# Side-chain changes in a minibinder against a Fictibacillus hydrolase

The target, a hydrolase from an unclassified Fictibacillus, possibly a single domain: MGLLKNGCGCNNAAAAAEENNCVGCACDQLRNLRVGTEIESILIKGKELEDLDDINFISFDSKTCCATFIARRNSDRVIFTLDCRKIDAIFFELED

The starting binder, 78 residues long: SAELFRQLLEAMLKNGGGDALKALDEAAAGFNVEDVDVDDDEVEQARRVLSILGVDDATETQVRNFARFMRAVQAENS

Predicted complex (target, then binder):
Amino acid sequence: MGLLKNGCGCNNAAAAAEENNCVGCACDQLRNLRVGTEIESILIKGKELEDLDDINFISFDSKTCCATFIARRNSDRVIFTLDCRKIDAIFFELED
Amino acid sequence: SAELFRQLLEAMLKNGGGDALKALDEAAAGFNVEDVDVDDDEVEQARRVLSILGVDDATETQVRNFARFMRAVQAENS
């Protein structure tokens, strides 16, 4: 396809099976997740995002499939965004 | 409004401490949050997120306003 795409890389979804639906288990979980939920770890391509502590879910944008989190990294605080379709697994903190 | 919340979080992370609370107060004034009751669970979640942002001494009003931002974002996540 000779498409002239102005690529914001994370938003360039050509959903083959579902239009505008963020397809995937992680997307389904994040869509329904309460803002402020604690997350143990996130895997992308089978690899855990390292050096992140106290990951908390902040928001999900179903139009872009982008999920935003806050966390601590080596005593610093970070905010970061992931394309939920690229997340392989989410491990949640269980306090009870 | 998720974009505005993300911008607020970035500002709070950058400033820390009392400057973060000032950013929250300015956002709440500009956003004109209603005085809608948030429940105790929402307040506790807001305190946890504020603690991650480096804010441990927010007043009850500030925490409730932050919880209202979180609720507004949650309503947009559908």

The site lay across the target's strands and neighboring loops, where hydrophobic Val35, Ile58, Ile70 and Ile79 sat among charged Arg34, Glu38, Asp54, Asp61 and Arg77. The binder met it with helices 1, 3 and 4.

Every structure and binding outcome here was computed, and none was measured. Each variant was built on the best design so far, the incumbent, and compared with it.

## p.Leu9Phe and p.Asn77Gln

We began at two ends of the binder. Leu9, in helix 1, rested against target Ile58 and Ile79. Asn77, in helix 4, touched target Ser59 and hydrogen-bonded to the Phe60 backbone.

The variant carrying both changes underperformed the incumbent in predicted binding. It could not be placed reliably on the target, so neither change could be singled out.

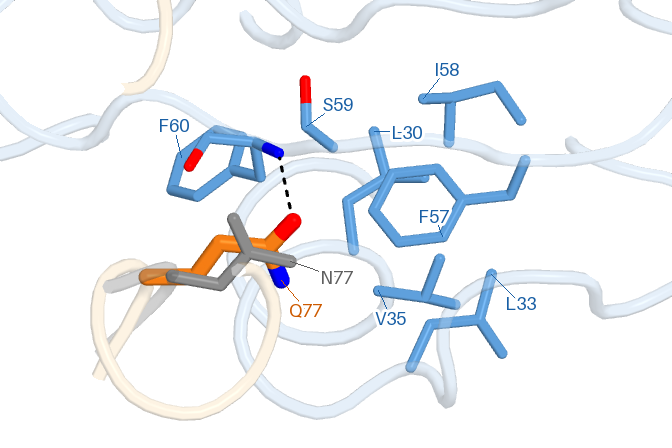
p.Asn77Gln near target Ser59 and Phe60, with the old side chain gray, the new one orange and target residues blue. The close-ups each come from a single predicted structure, whose polar contacts are dashed; some don't hold up in repeat predictions, and the text doesn't count them.

## p.Ala2Arg and p.Leu13Met

In helix 1, Ala2 only grazed target Ser59, while Leu13 met target Arg77 and Ile79.

After these changes, the binder was predicted to hold on more tightly, and it became the incumbent. Arg2 formed a salt bridge with target Asp61, and flexible Met13 also reached target Val78. Either extension could have helped.

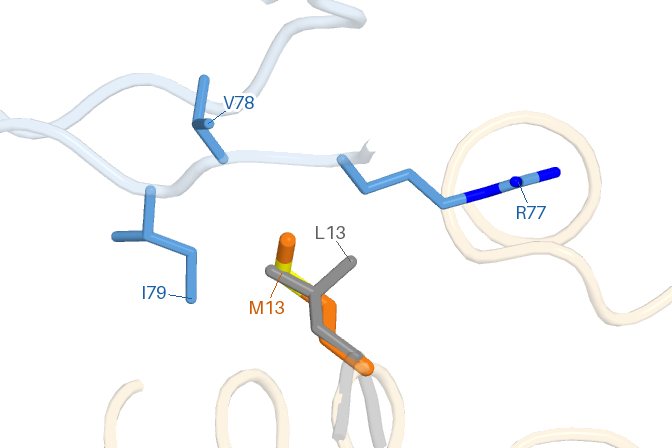
p.Leu13Met beside target Arg77, Val78 and Ile79.

## p.Phe5Tyr and p.Ile52His

Phe5, in helix 1, leaned on target Ile58. Ile52, in helix 3, lay against target Asp54, Asn56 and Ile70.

Judged against the incumbent, the pair conferred diminished predicted binding. Tyr5 kept its contact and His52 added hydrogen bonds, though binder Arg48 stopped nestling against target Glu38. Placing polar groups beside isoleucines may have cost more than those bonds repaid.

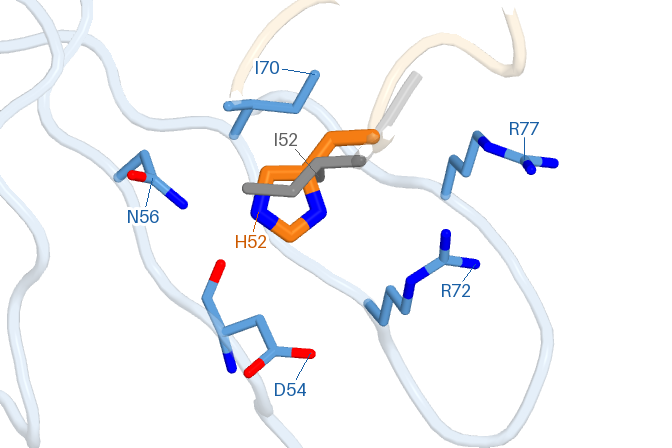
p.Ile52His among target Asp54, Asn56, Ile70 and Arg77.

## p.Gln45Arg

Gln45, in helix 3, hydrogen-bonded to target Arg34 and touched Gly36 in the same loop.

This variant showed greatly improved predicted binding and took over as incumbent. Arg45 still lay along both residues, but it lost the hydrogen bond and brought two positive charges together. The contacts did not explain the gain.

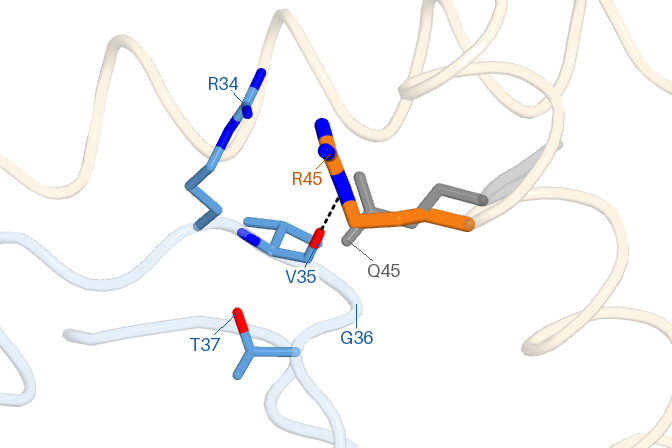
p.Gln45Arg at the target loop from Arg34 to Thr37.

## p.Arg48Glu

Nearby in helix 3, Arg48 made a salt bridge with target Glu38 and hydrogen bonds to Asn56 and the Gly36 backbone.

The computed verdict on reversing its charge was detrimental. Glu48 lost all of these and sat near target Glu38, so repulsion probably compounded the loss.

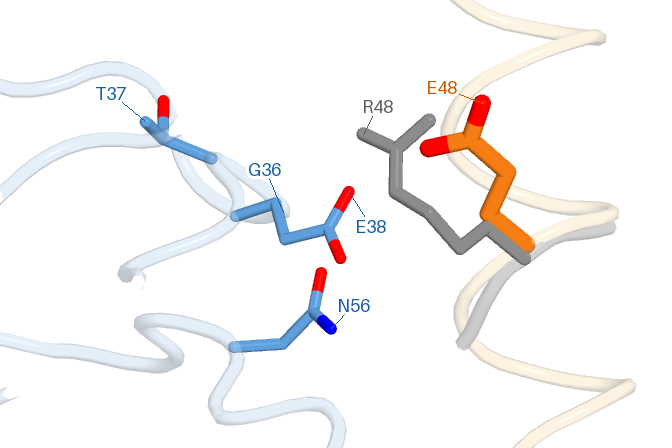
p.Arg48Glu near target Gly36, Glu38 and Asn56.

## p.Met13Phe and p.Ile52Lys

Met13 spanned target Arg77 to Ile79, and Ile52 covered target Asp54, Asn56, Ile70 and Ala71.

This binder fell short of the incumbent in modelled binding. Phe13 added target Ile70, while Lys52 left that residue and paired with target Glu38. Binder Arg48 lost its hydrogen bonds, suggesting that the new salt bridge disturbed an existing network.

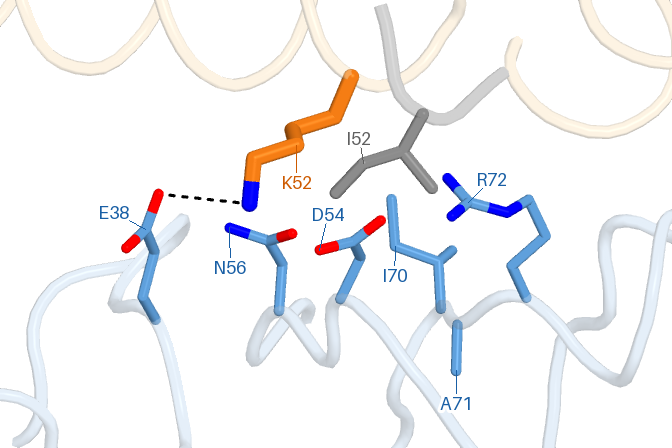
p.Ile52Lys among target Glu38, Asp54 and Ile70.

## p.Phe5His and p.Glu10Met

Back in helix 1, Phe5 contacted target Ile58, whereas Glu10 had no lasting partner.

With both replaced, the predicted grip was looser than the incumbent's. His5 lost steady contact, Met10 merely brushed target Ile79, and binder Arg2 let go of target Ser59 and Asp61. Phe5 may have steadied that end of the helix.

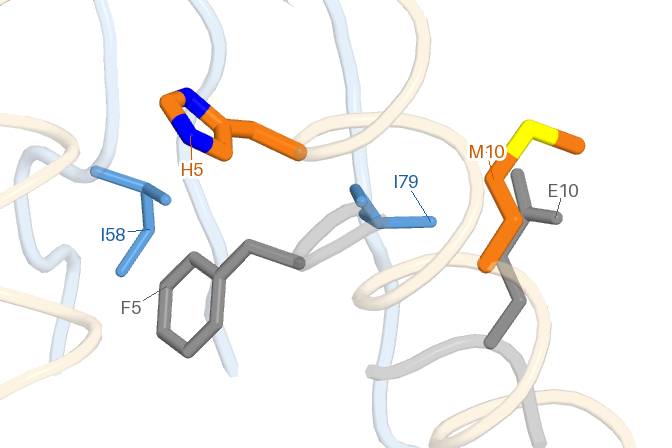
p.Glu10Met and p.Phe5His near target Ile58 and Ile79.

## p.Gln74Lys

Gln74, in helix 4, lay against target Arg34 and Val35, hydrogen-bonding to the latter's backbone.

Relative to the incumbent, lysine weakened computed binding. It touched target Leu33 and Arg34 but gave up Val35. A neutral amide, able to donate and accept hydrogen bonds, probably suited that backbone better.

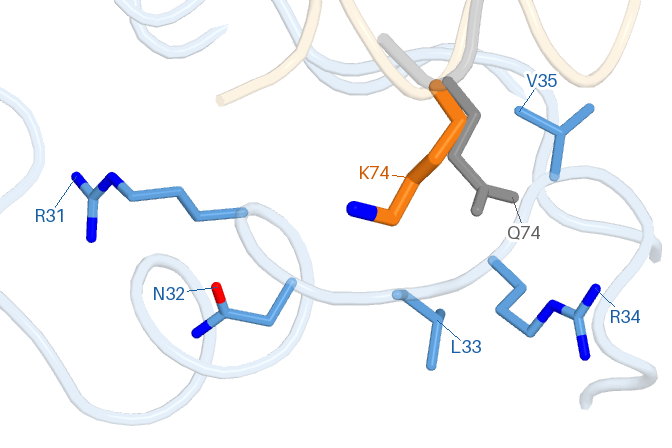
p.Gln74Lys beside target Leu33, Arg34 and Val35.

## p.Ile52Phe

Here Ile52, still seated on target Asp54, Asn56, Ile70 and Ala71, changed alone.

The variant showed essentially unchanged predicted binding, and the incumbent stayed. The ring reached target Arg72 and Arg77, but binder Val49 and Leu53 lost target Ile70, and Arg48 lost its bond to target Asn56. Gains and losses apparently cancelled.

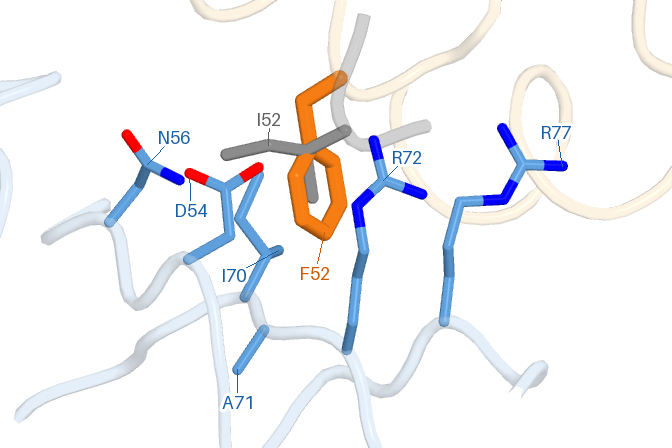
p.Ile52Phe among target Ile70, Ala71, Arg72 and Arg77.

## p.Arg45His

Arg45 ran alongside target Arg34 and Gly36.

In the prediction, histidine proved detrimental. It kept both contacts and hydrogen-bonded to the target's Val35 backbone, yet binder Arg48 and Ile52 lost contacts with target Asn56, and Val49 with target Ile70. Arginine may have seated helix 3 better.

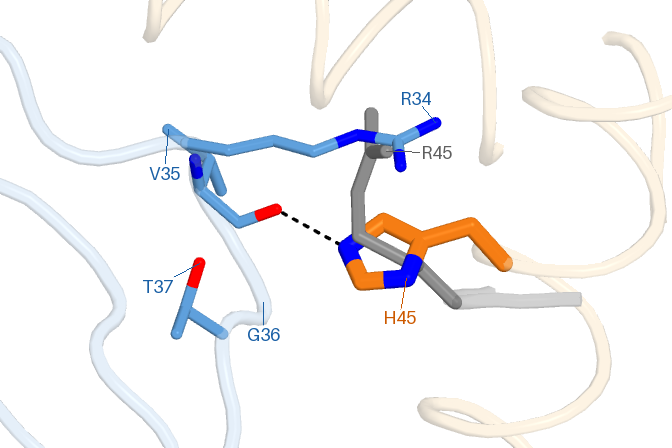
p.Arg45His beside target Arg34, Val35 and Gly36.

## p.Phe31Met and p.Ser78Gln

Phe31, in helix 2, had no steady partner on the target, and Ser78, at the binder's tail, skimmed target Arg31.

This binder roughly matched the incumbent in predicted binding and did not replace it. Met31 stayed out of contact and Gln78 only brushed target Arg31 and Asn32, so both positions looked peripheral.

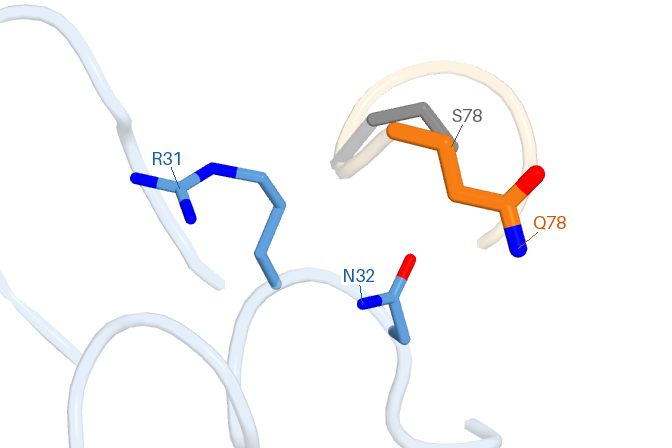
p.Ser78Gln near target Arg31 and Asn32.

## p.Arg6Leu

Arg6, in helix 1, touched target Ile79 and hydrogen-bonded to Thr81.

After this change, the binder was expected to hold about as tightly as the incumbent, which remained. Leu6 met target Thr68 instead, and the backbone of binder Ser51 bonded to target Arg72. The Thr81 bond seemed replaceable.

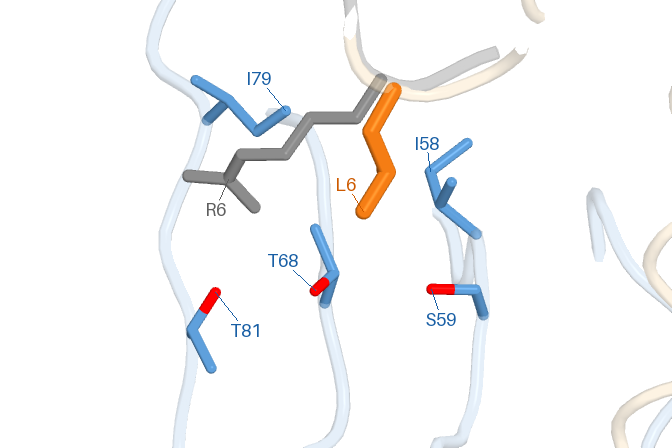
p.Arg6Leu near target Thr68, Ile79 and Thr81.

## p.Arg6Lys and p.Leu53Phe

Arg6 again started at target Ile79 and Thr81. Leu53, in helix 3, touched target Ile70 and bonded through its backbone to target Arg77.

Against the incumbent, these changes reduced predicted binding. Lys6 found no steady partner, while Phe53 kept leucine's contacts and pressed against target Arg77. Lost contact at 6 or crowding at 53 could have been responsible.

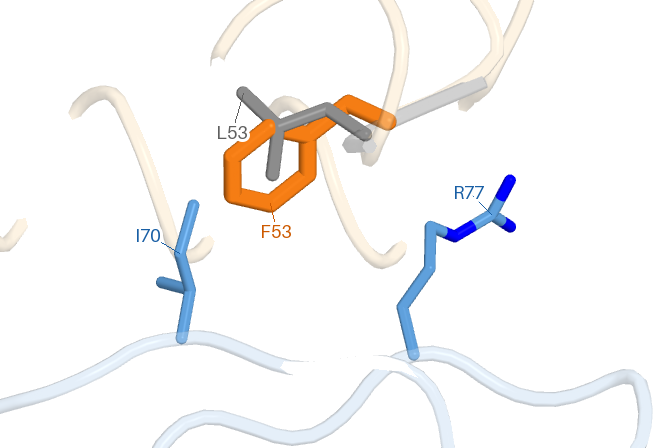
p.Leu53Phe beside target Ile70 and Arg77.

## p.Glu10Arg and p.Arg48Gln

Glu10 lacked a steady partner, while Arg48 linked target Gly36, Glu38 and Asn56.

The variant showed weaker modelled binding. Arg10 found no partner either, and binder Arg6 lost target Ile79. Gln48 preserved both hydrogen bonds but not the Glu38 salt bridge. Taken with p.Arg48Glu, this suggested that the positive charge mattered.

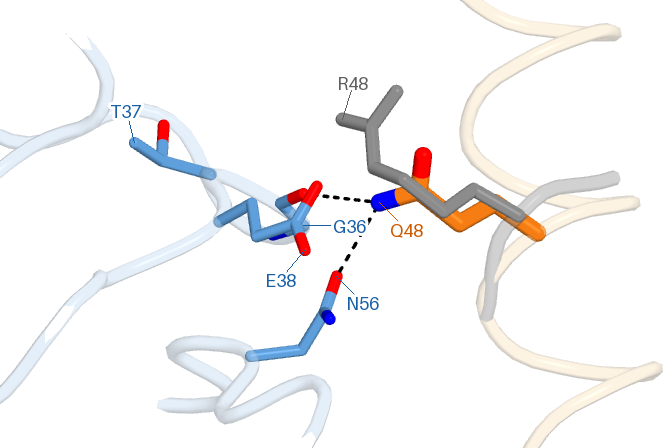
p.Arg48Gln near target Gly36, Glu38 and Asn56.

## p.Ile52Val and p.Leu53Ala

Both residues met target Ile70, with Ile52 also covering target Asp54, Asn56 and Ala71.

The computed verdict was beneficial, giving a new incumbent. Val52 kept target Ile70 and Ala71, while Ala53 made only glancing contact. Binder Met13 now reached target Ile70, and Arg48 and Val49 settled against target Asn56. Together, the smaller side chains may have allowed a closer fit.

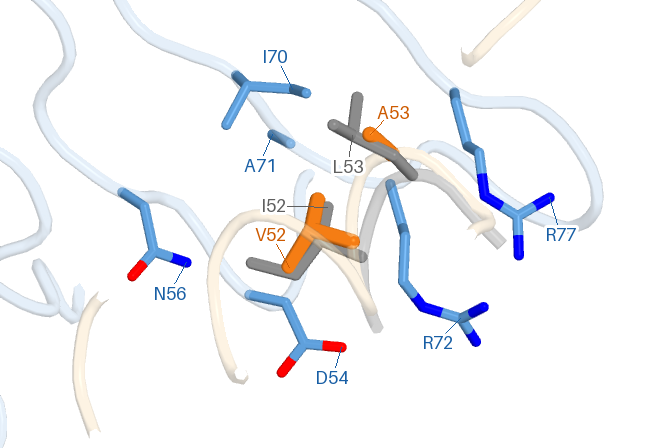
p.Ile52Val and p.Leu53Ala near target Ile70, Ala71 and Arg77.

## p.Arg2Asn and p.Arg45Glu

Arg2 paired with target Asp61, and Arg45 followed the target loop from Arg34 to Gly36.

This binder trailed the incumbent in predicted binding. Asn2 lost its salt bridge. Glu45 gained one with target Arg34, but binder Asp41 lost its own to that residue. The new pairing may simply have displaced an old one, though either change could have caused the decline.

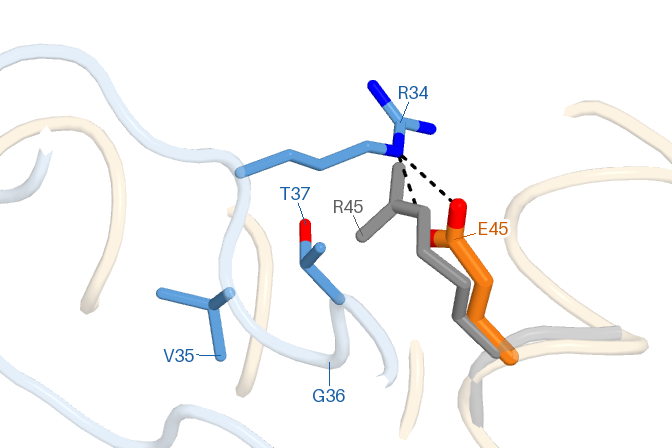
p.Arg45Glu at the target loop from Arg34 to Thr37.

## What this target wants from a binder

The best design carried p.Ala2Arg, p.Leu13Met, p.Gln45Arg, p.Ile52Val and p.Leu53Ala. Its predicted binding was far better than at the start, with a confidently modelled interface.

Its sequence: SRELFRQLLEAMMKNGGGDALKALDEAAAGFNVEDVDVDDDEVERARRVLSVAGVDDATETQVRNFARFMRAVQAENS

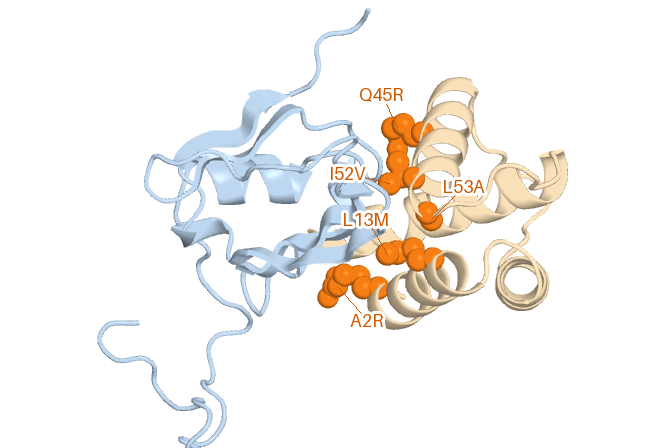
The final complex, with the target pale blue, the binder pale orange and side chains differing from the start as orange spheres.

In helix 1, the predictions favored hydrophobic Phe5, Leu9 and Met13 over the target's Ile58 and Ile79, with Arg2 reaching target Asp61. The evidence there came from paired changes.

In helix 3, they favored Arg48 opposite target Glu38, and arginine at 45 despite the nearby target Arg34, which binder Asp41 engaged. Small, nonpolar residues at 52 and 53 did best together near target Ile70.

In helix 4, Met70 and Val73 covered target Val35 but were never varied. The amides of Gln74 and Asn77 bonded to target backbone, and the predictions favored keeping them.

The predictions argued against removing the positive charge at 48, putting lysine at 74 or histidine at 45 and, less certainly, placing polar side chains at 5 or 52. Added bulk at 52 brought no predicted gain, and a new salt bridge was no assurance of one when neighbors lost their contacts.